# Nanobody variants against an archaeal winged helix-turn-helix

The target was a winged helix-turn-helix from an uncultured archaeon: MVLDKRRDKLEIIKSILSICKNDDATKTRIVYRANLNFKTAGIYLDWLINKGLIAKDENHFKLTTKGIELLSNLQDISPLFSEVF

The starting nanobody, numbered sequentially rather than by an antibody scheme, was: EVQLVESGGGVVQPGGSLRLSCAASGFTVYDANMSWVRQAPGKGPEWVSWIFARIDVTFYADSVKGRFTISRDNSKNTLYLQMNSLRPEDTALYYCATDAGGRGGTISSSQGTLVTVSS

Predicted structure:
Amino acid sequence: MVLDKRRDKLEIIKSILSICKNDDATKTRIVYRANLNFKTAGIYLDWLINKGLIAKDENHFKLTTKGIELLSNLQDISPLFSEVF
Amino acid sequence: EVQLVESGGGVVQPGGSLRLSCAASGFTVYDANMSWVRQAPGKGPEWVSWIFARIDVTFYADSVKGRFTISRDNSKNTLYLQMNSLRPEDTALYYCATDAGGRGGTISSSQGTLVTVSS
Repeated sequence: MVLDKRRDKLEIIKSILSICKNDDATKTRIVYRANLNFKTAGIYLDWLINKGLIAKDENHFKLTTKGIELLSNLQDISPLFSEVF
Repeated sequence: EVQLVESGGGVVQPGGSLRLSCAASGFTVYDANMSWVRQAPGKGPEWVSWIFARIDVTFYADSVKGRFTISRDNSKNTLYLQMNSLRPEDTALYYCATDAGGRGGTISSSQGTLVTVSS
């Protein structure tokens, strides 16, 4: 049985958004705080930018309005969406 | 009362396409977190895709990225899963699910529609 990778992805995204909400975050801070490596962090950051959830300003990442809304949804999300049925 | 009724399953050859529909009543699809889940014979459920309430943000399992597309039509209150480039390992019971009915509350799901990918 495949490990529940959906839950891991949601937790990583929630962590990155939380880091970006609280301060302007560099890639290095995100890597350290979210317990990722630089390659993996790069993949998530690119995805988040492409979806309009964060914006890059030089070396810092900030939440967009859409990113703030997603973080709120993830904080209230049902256990079922983060776990297997 | 929250209800979900799915349709569109069937038998298809490898490389083929299907579109699953999930008609919702008792809540507004736009205002709910919605997902597609599949369960292959003898396996546990696998999240394949989801879309978040009030924003067009979607996620996909790595196994279906680039092949499957989740979407919703708010005028029909319906969730869709477009499945392209189907493979035998995509054979499963597919159902939709939602957390409509409250924050962190009950999960409602459809009964499921069988998708069989076979020569």

All structures and effects on binding are a prediction model's presumably reasonable guesses, and none was measured.

## The binder's loops and neighboring strands

The first candidate carried Gly102Arg, at a binder position with no lasting target contact. The swap was predicted to be neutral, so the starting design remained the baseline. Arginine found no steady partner either, which probably explains the indifference.

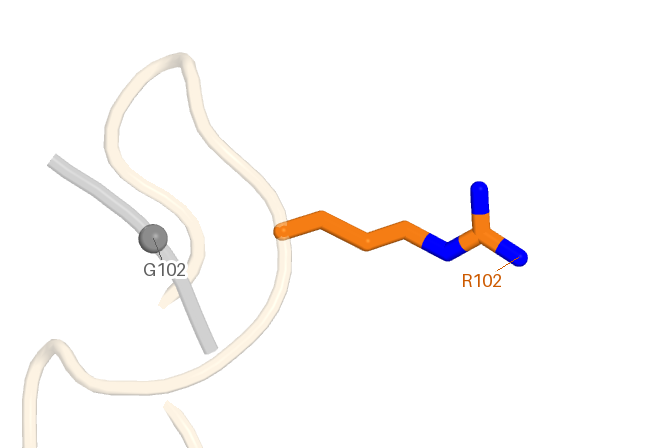
Gly102Arg is shown with the old side chain gray and the new one orange; target residues, blue in other close-ups, are too distant to be drawn. These views use one predicted model apiece and draw its polar contacts as dashes; the text follows the consensus of the predictions, so the two can differ.

Phe59Met replaced a binder ring that rested against target Leu10, Ile13 and Trp47. This candidate ranked higher and became the baseline. Methionine kept those partners and added target Lys9, while binder Phe52 gained target Leu10 and binder Ile55 lost target Lys66. A flexible hydrophobic chain may fit this helical surface better than a rigid ring.

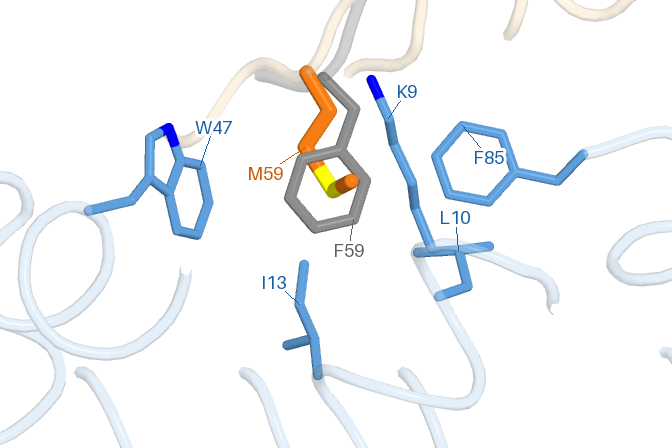
Phe59Met is shown with target Lys9, Leu10, Ile13, Trp47 and Phe85.

Phe52Ile and Thr58Ser came together. Binder Phe52 had lain against target Leu10, Leu70 and Leu74, whereas Thr58 only grazed target Trp47. The pair was predicted to be severely damaging. No reliable binding arrangement emerged, and this candidate alone could not separate the two swaps.

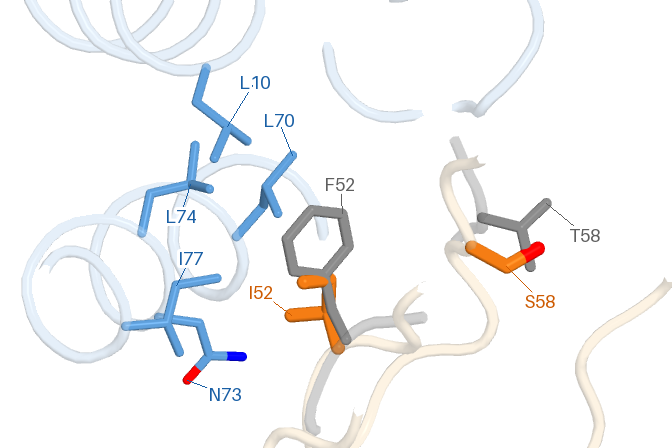
Phe52Ile and Thr58Ser appear with target Leu10, Leu70, Asn73, Leu74 and Ile77.

Thr98Met altered a binder residue that just brushed target Phe81. The ranking hardly moved, and the baseline stayed. Methionine made no steady contact. Elsewhere, binder Asp56 gained a salt bridge to target Lys66 and binder Asp99 a hydrogen bond to the backbone of target Ser78, without evident benefit.

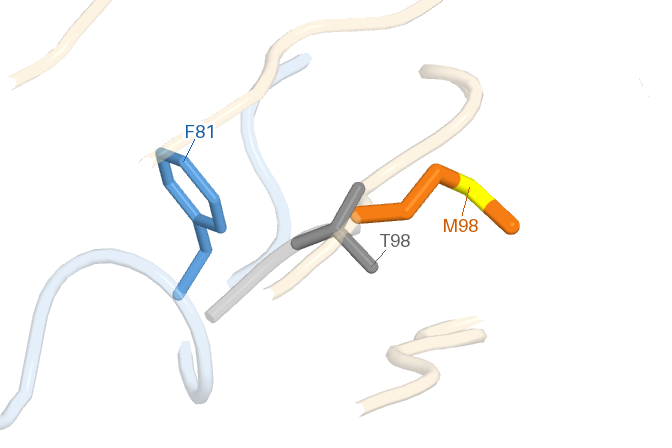
Thr98Met is shown beside target Phe81.

## Along the target from Lys66 to Phe81

Asn33Gln lengthened a binder amide that touched target Phe81. It was predicted to be tolerated, but was not carried forward. Glutamine instead met target Asn73 and hydrogen-bonded to it, suggesting that the site could accommodate either amide.

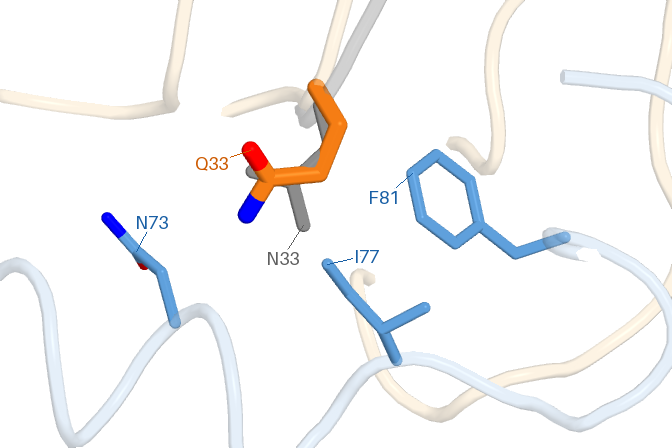
Asn33Gln appears with target Asn73, Ile77 and Phe81.

Ile55Val shortened a binder side chain lying against target Glu69 and Leu70. The candidate ranked level with the baseline, which was retained. Valine touched target Lys66 and Glu69, so one contact may simply have been traded for another of similar worth.

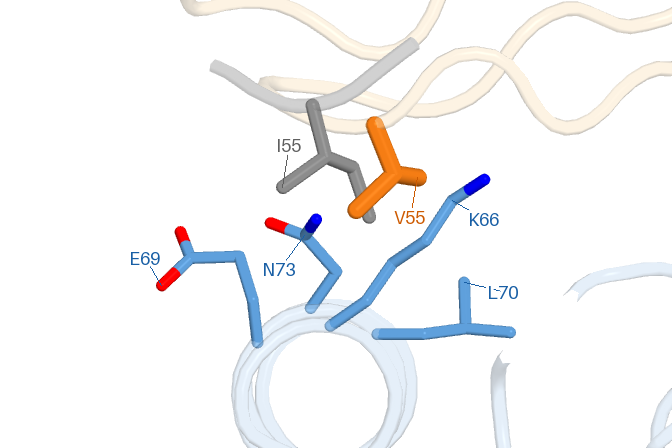
Ile55Val is shown with target Lys66, Glu69, Leu70 and Asn73.

Next, Phe52Ile alone removed the binder's ring from target Leu10, Leu70 and Leu74. It ranked far lower. The binder could not be placed with confidence, so this swap sufficed for a large drop without Thr58Ser. Isoleucine probably could not span the three leucines as the ring had.

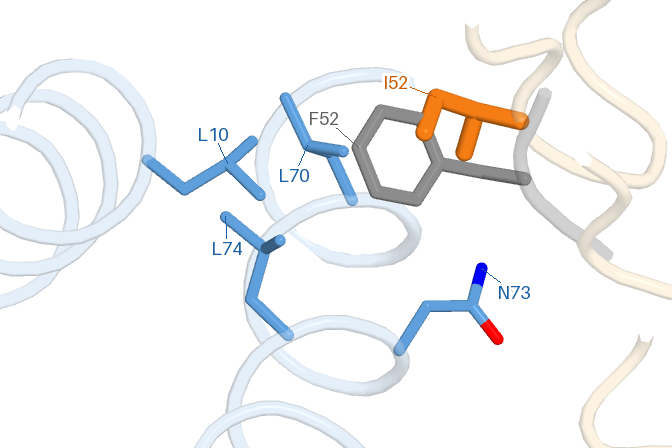
Phe52Ile appears among target Leu10, Leu70, Asn73 and Leu74.

Arg54Glu reversed the charge of the binder residue that formed a salt bridge with target Glu69. The prediction was that this would be highly damaging. The modelled complex was too uncertain to yield contacts, but replacing an attraction with repulsion between two carboxylates is a likely cause.

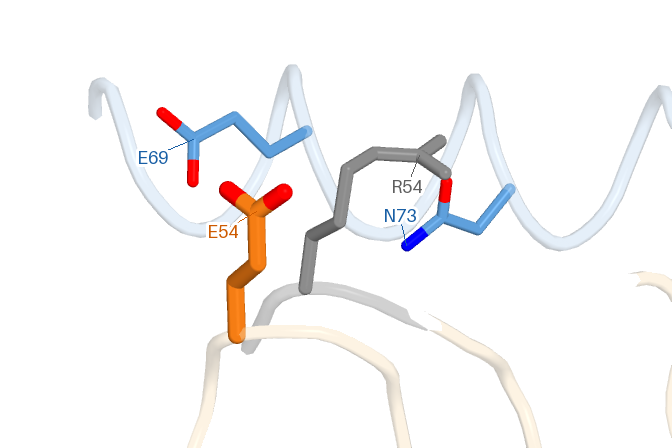
Arg54Glu is shown with target Glu69 and Asn73.

Gly105Arg added a long side chain where the binder skimmed target Ser78. It was predicted to be tolerated, leaving the baseline unchanged. Arginine made only glancing contact with target Ser78 and Leu80, apparently too little to matter.

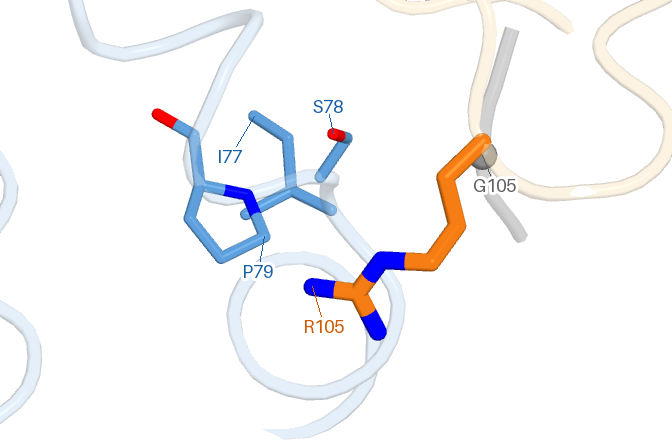
Gly105Arg appears near target Ile77, Ser78 and Pro79.

## The hydrophobic surface around target Leu10

Phe52Leu was paired with Gly105Gln, changing both the binder's ring against target Leu10, Leu70 and Leu74 and its glycine near target Ser78. This candidate ranked far below the baseline. Its position on the target was unresolved. Loss of the ring was the likelier cause, given the earlier swaps at these sites, although neither change was tested alone.

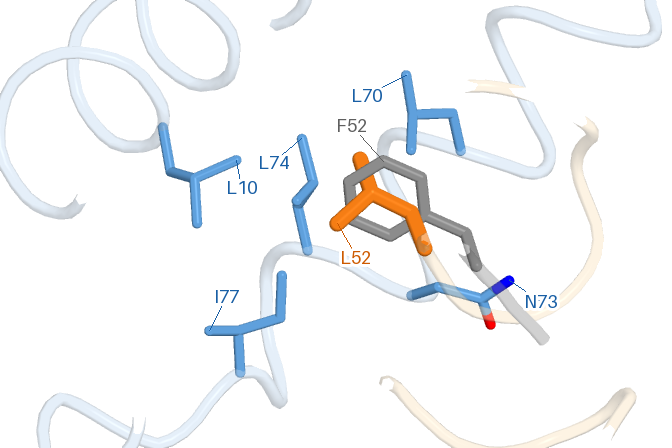
Phe52Leu is shown with target Leu10, Leu70, Asn73, Leu74 and Ile77.

Met59Glu put a charge where the binder's methionine touched target Lys9, Leu10, Ile13 and Trp47. The swap was predicted to be damaging. No dependable complex was obtained. Despite the nearby lysine, this largely nonpolar patch probably could not repay the cost of stripping water from a carboxylate.

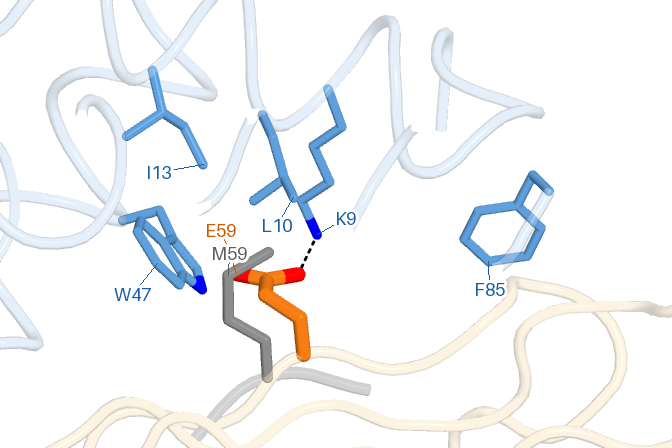
Met59Glu appears with target Lys9, Leu10, Ile13, Trp47 and Phe85.

Phe52Asn introduced a small amide at the binder position facing target Leu10, Leu70 and Leu74. It ranked much lower, and the binding geometry was left uncertain. Like isoleucine and leucine, asparagine lacks the broad aromatic face that this cluster seemed to favor.

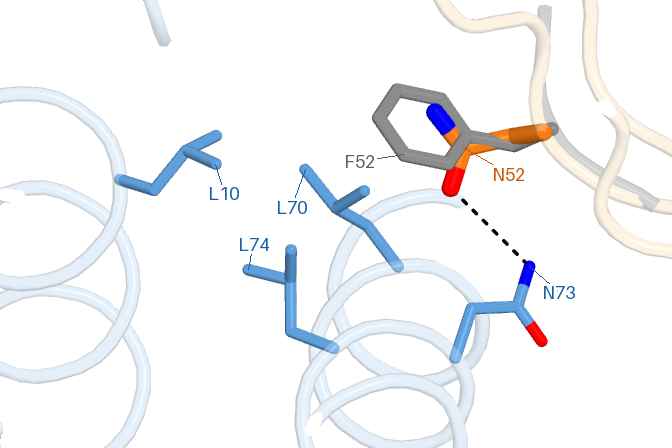
Phe52Asn is shown among target Leu10, Leu70, Asn73 and Leu74.

## In and behind the surface facing target Asn73

Met34Phe changed a binder residue that had no stable contact with the target. It was predicted to be advantageous, and joined Met59 in the baseline. Phenylalanine made no steady contact either, but binder Phe52 exchanged target Leu10 for Asn73, and binder Ile55 regained target Lys66. This position usually points into a nanobody's core, so it may have adjusted the loops from behind; the contacts do not settle the reason.

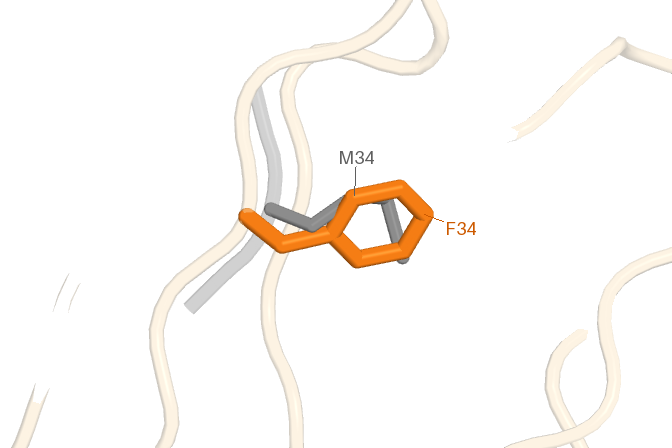
Met34Phe is shown with no target residue near enough to be drawn.

Ala53Met enlarged a binder residue whose backbone hydrogen-bonded to target Asn73. The candidate ranked lower. The binder shifted, methionine held no steady contact, and binder Trp47 lost target Arg6. The extra bulk may have been incompatible with the close approach that the backbone bond required.

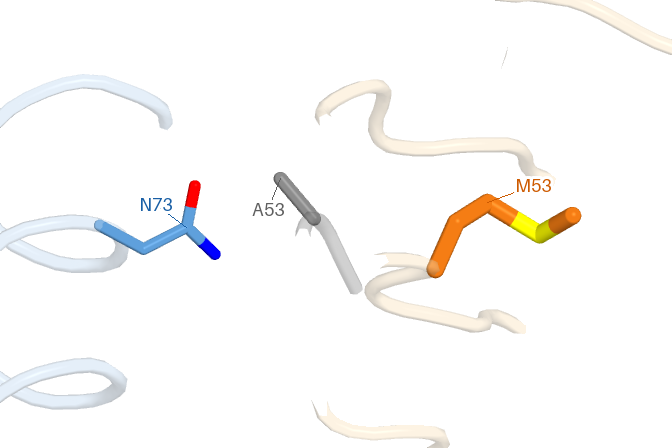
Ala53Met appears beside target Asn73.

Asn33Leu replaced the binder amide that, in this baseline, lay against target Asn73 and Ile77. It was predicted to be strongly damaging. The binder moved, leucine met target Phe85 instead, and binder Met59 lost target Leu10. Since glutamine had been tolerated, a polar amide here may help hold the binder in register.

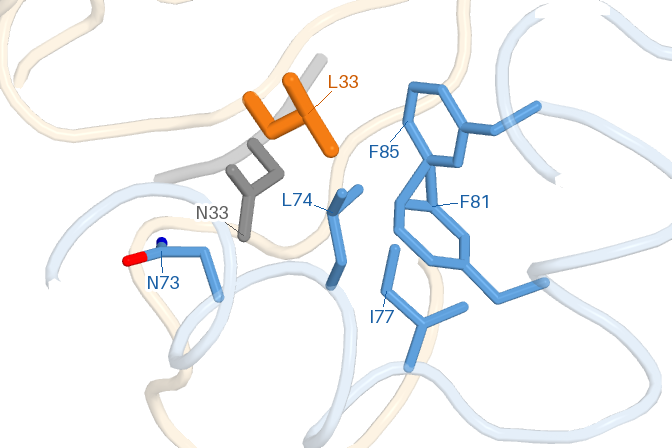
Asn33Leu is shown with target Asn73, Leu74, Ile77, Phe81 and Phe85.

## The patches at target Leu70 and Leu80

Ile55Met and Ile107Phe were made together. Binder Ile55 had touched target Lys66, Glu69 and Leu70, and binder Ile107 had touched target Leu80 and Val84. The candidate ranked far higher and became the baseline. Both new residues kept the same partners. Binder Val37 gained target Phe85, while binder Trp47 left target Arg6 and gained contact with target Asp8, including a hydrogen bond. A flexible methionine and a broader ring may have filled their sites more closely, but neither swap can be credited separately.

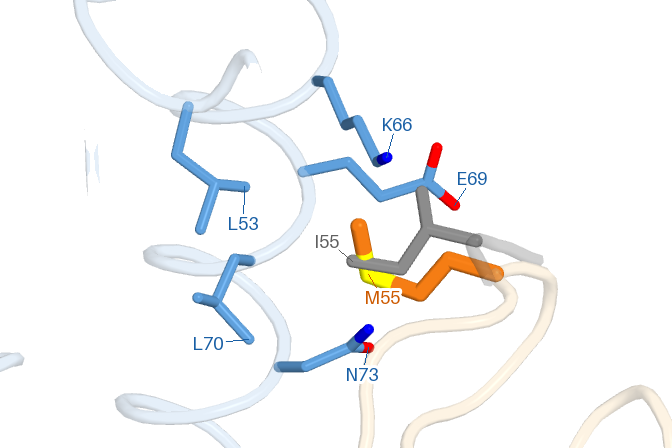
Ile55Met appears with target Leu53, Lys66, Glu69, Leu70 and Asn73.

## The whole interface

The best design combined Met34Phe, Ile55Met, Phe59Met and Ile107Phe. It ranked far above the start and had a confidently predicted interface.

Its sequence was: EVQLVESGGGVVQPGGSLRLSCAASGFTVYDANFSWVRQAPGKGPEWVSWIFARMDVTMYADSVKGRFTISRDNSKNTLYLQMNSLRPEDTALYYCATDAGGRGGTFSSSQGTLVTVSS

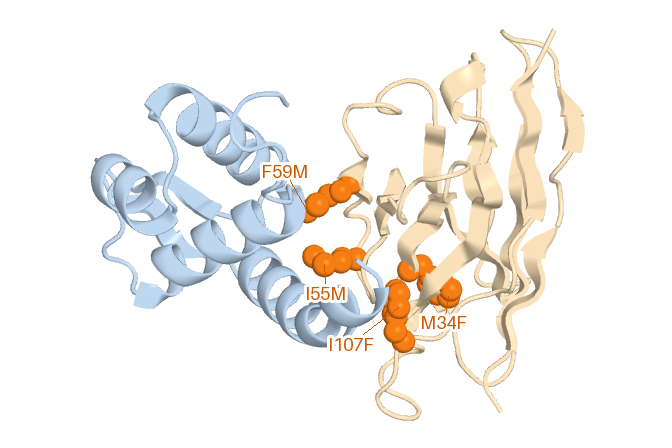
The final complex is shown with the target pale blue, the binder pale orange and the side chains that differ from the start as orange spheres.

The predictions favored a hydrophobic center: an aromatic binder Phe52 against target Leu70, Asn73 and Leu74, and a flexible, uncharged Met59 against target Leu10, Ile13 and Trp47. Binder Val37, Pro45, Trp47 and Trp50 together covered target Leu10, Ile77, Phe81 and Phe85, although they were never varied. Binder Met55 and Phe107 were favored as a pair, and Phe34 seemed to help indirectly.

Around that center, the predictions favored a positive residue at binder position 54 opposite target Glu69, with a small residue at 53 and an amide at 33 beside target Asn73. Binder Asp56 and Asp62 added modelled salt bridges to target Lys66 and Lys9, respectively.

The binder changes predicted to be worth avoiding were loss of the ring at 52, negative charge at 54 or 59, bulk at 53 and leucine at 33. Larger side chains at 98, 102 and 105 offered no predicted gain.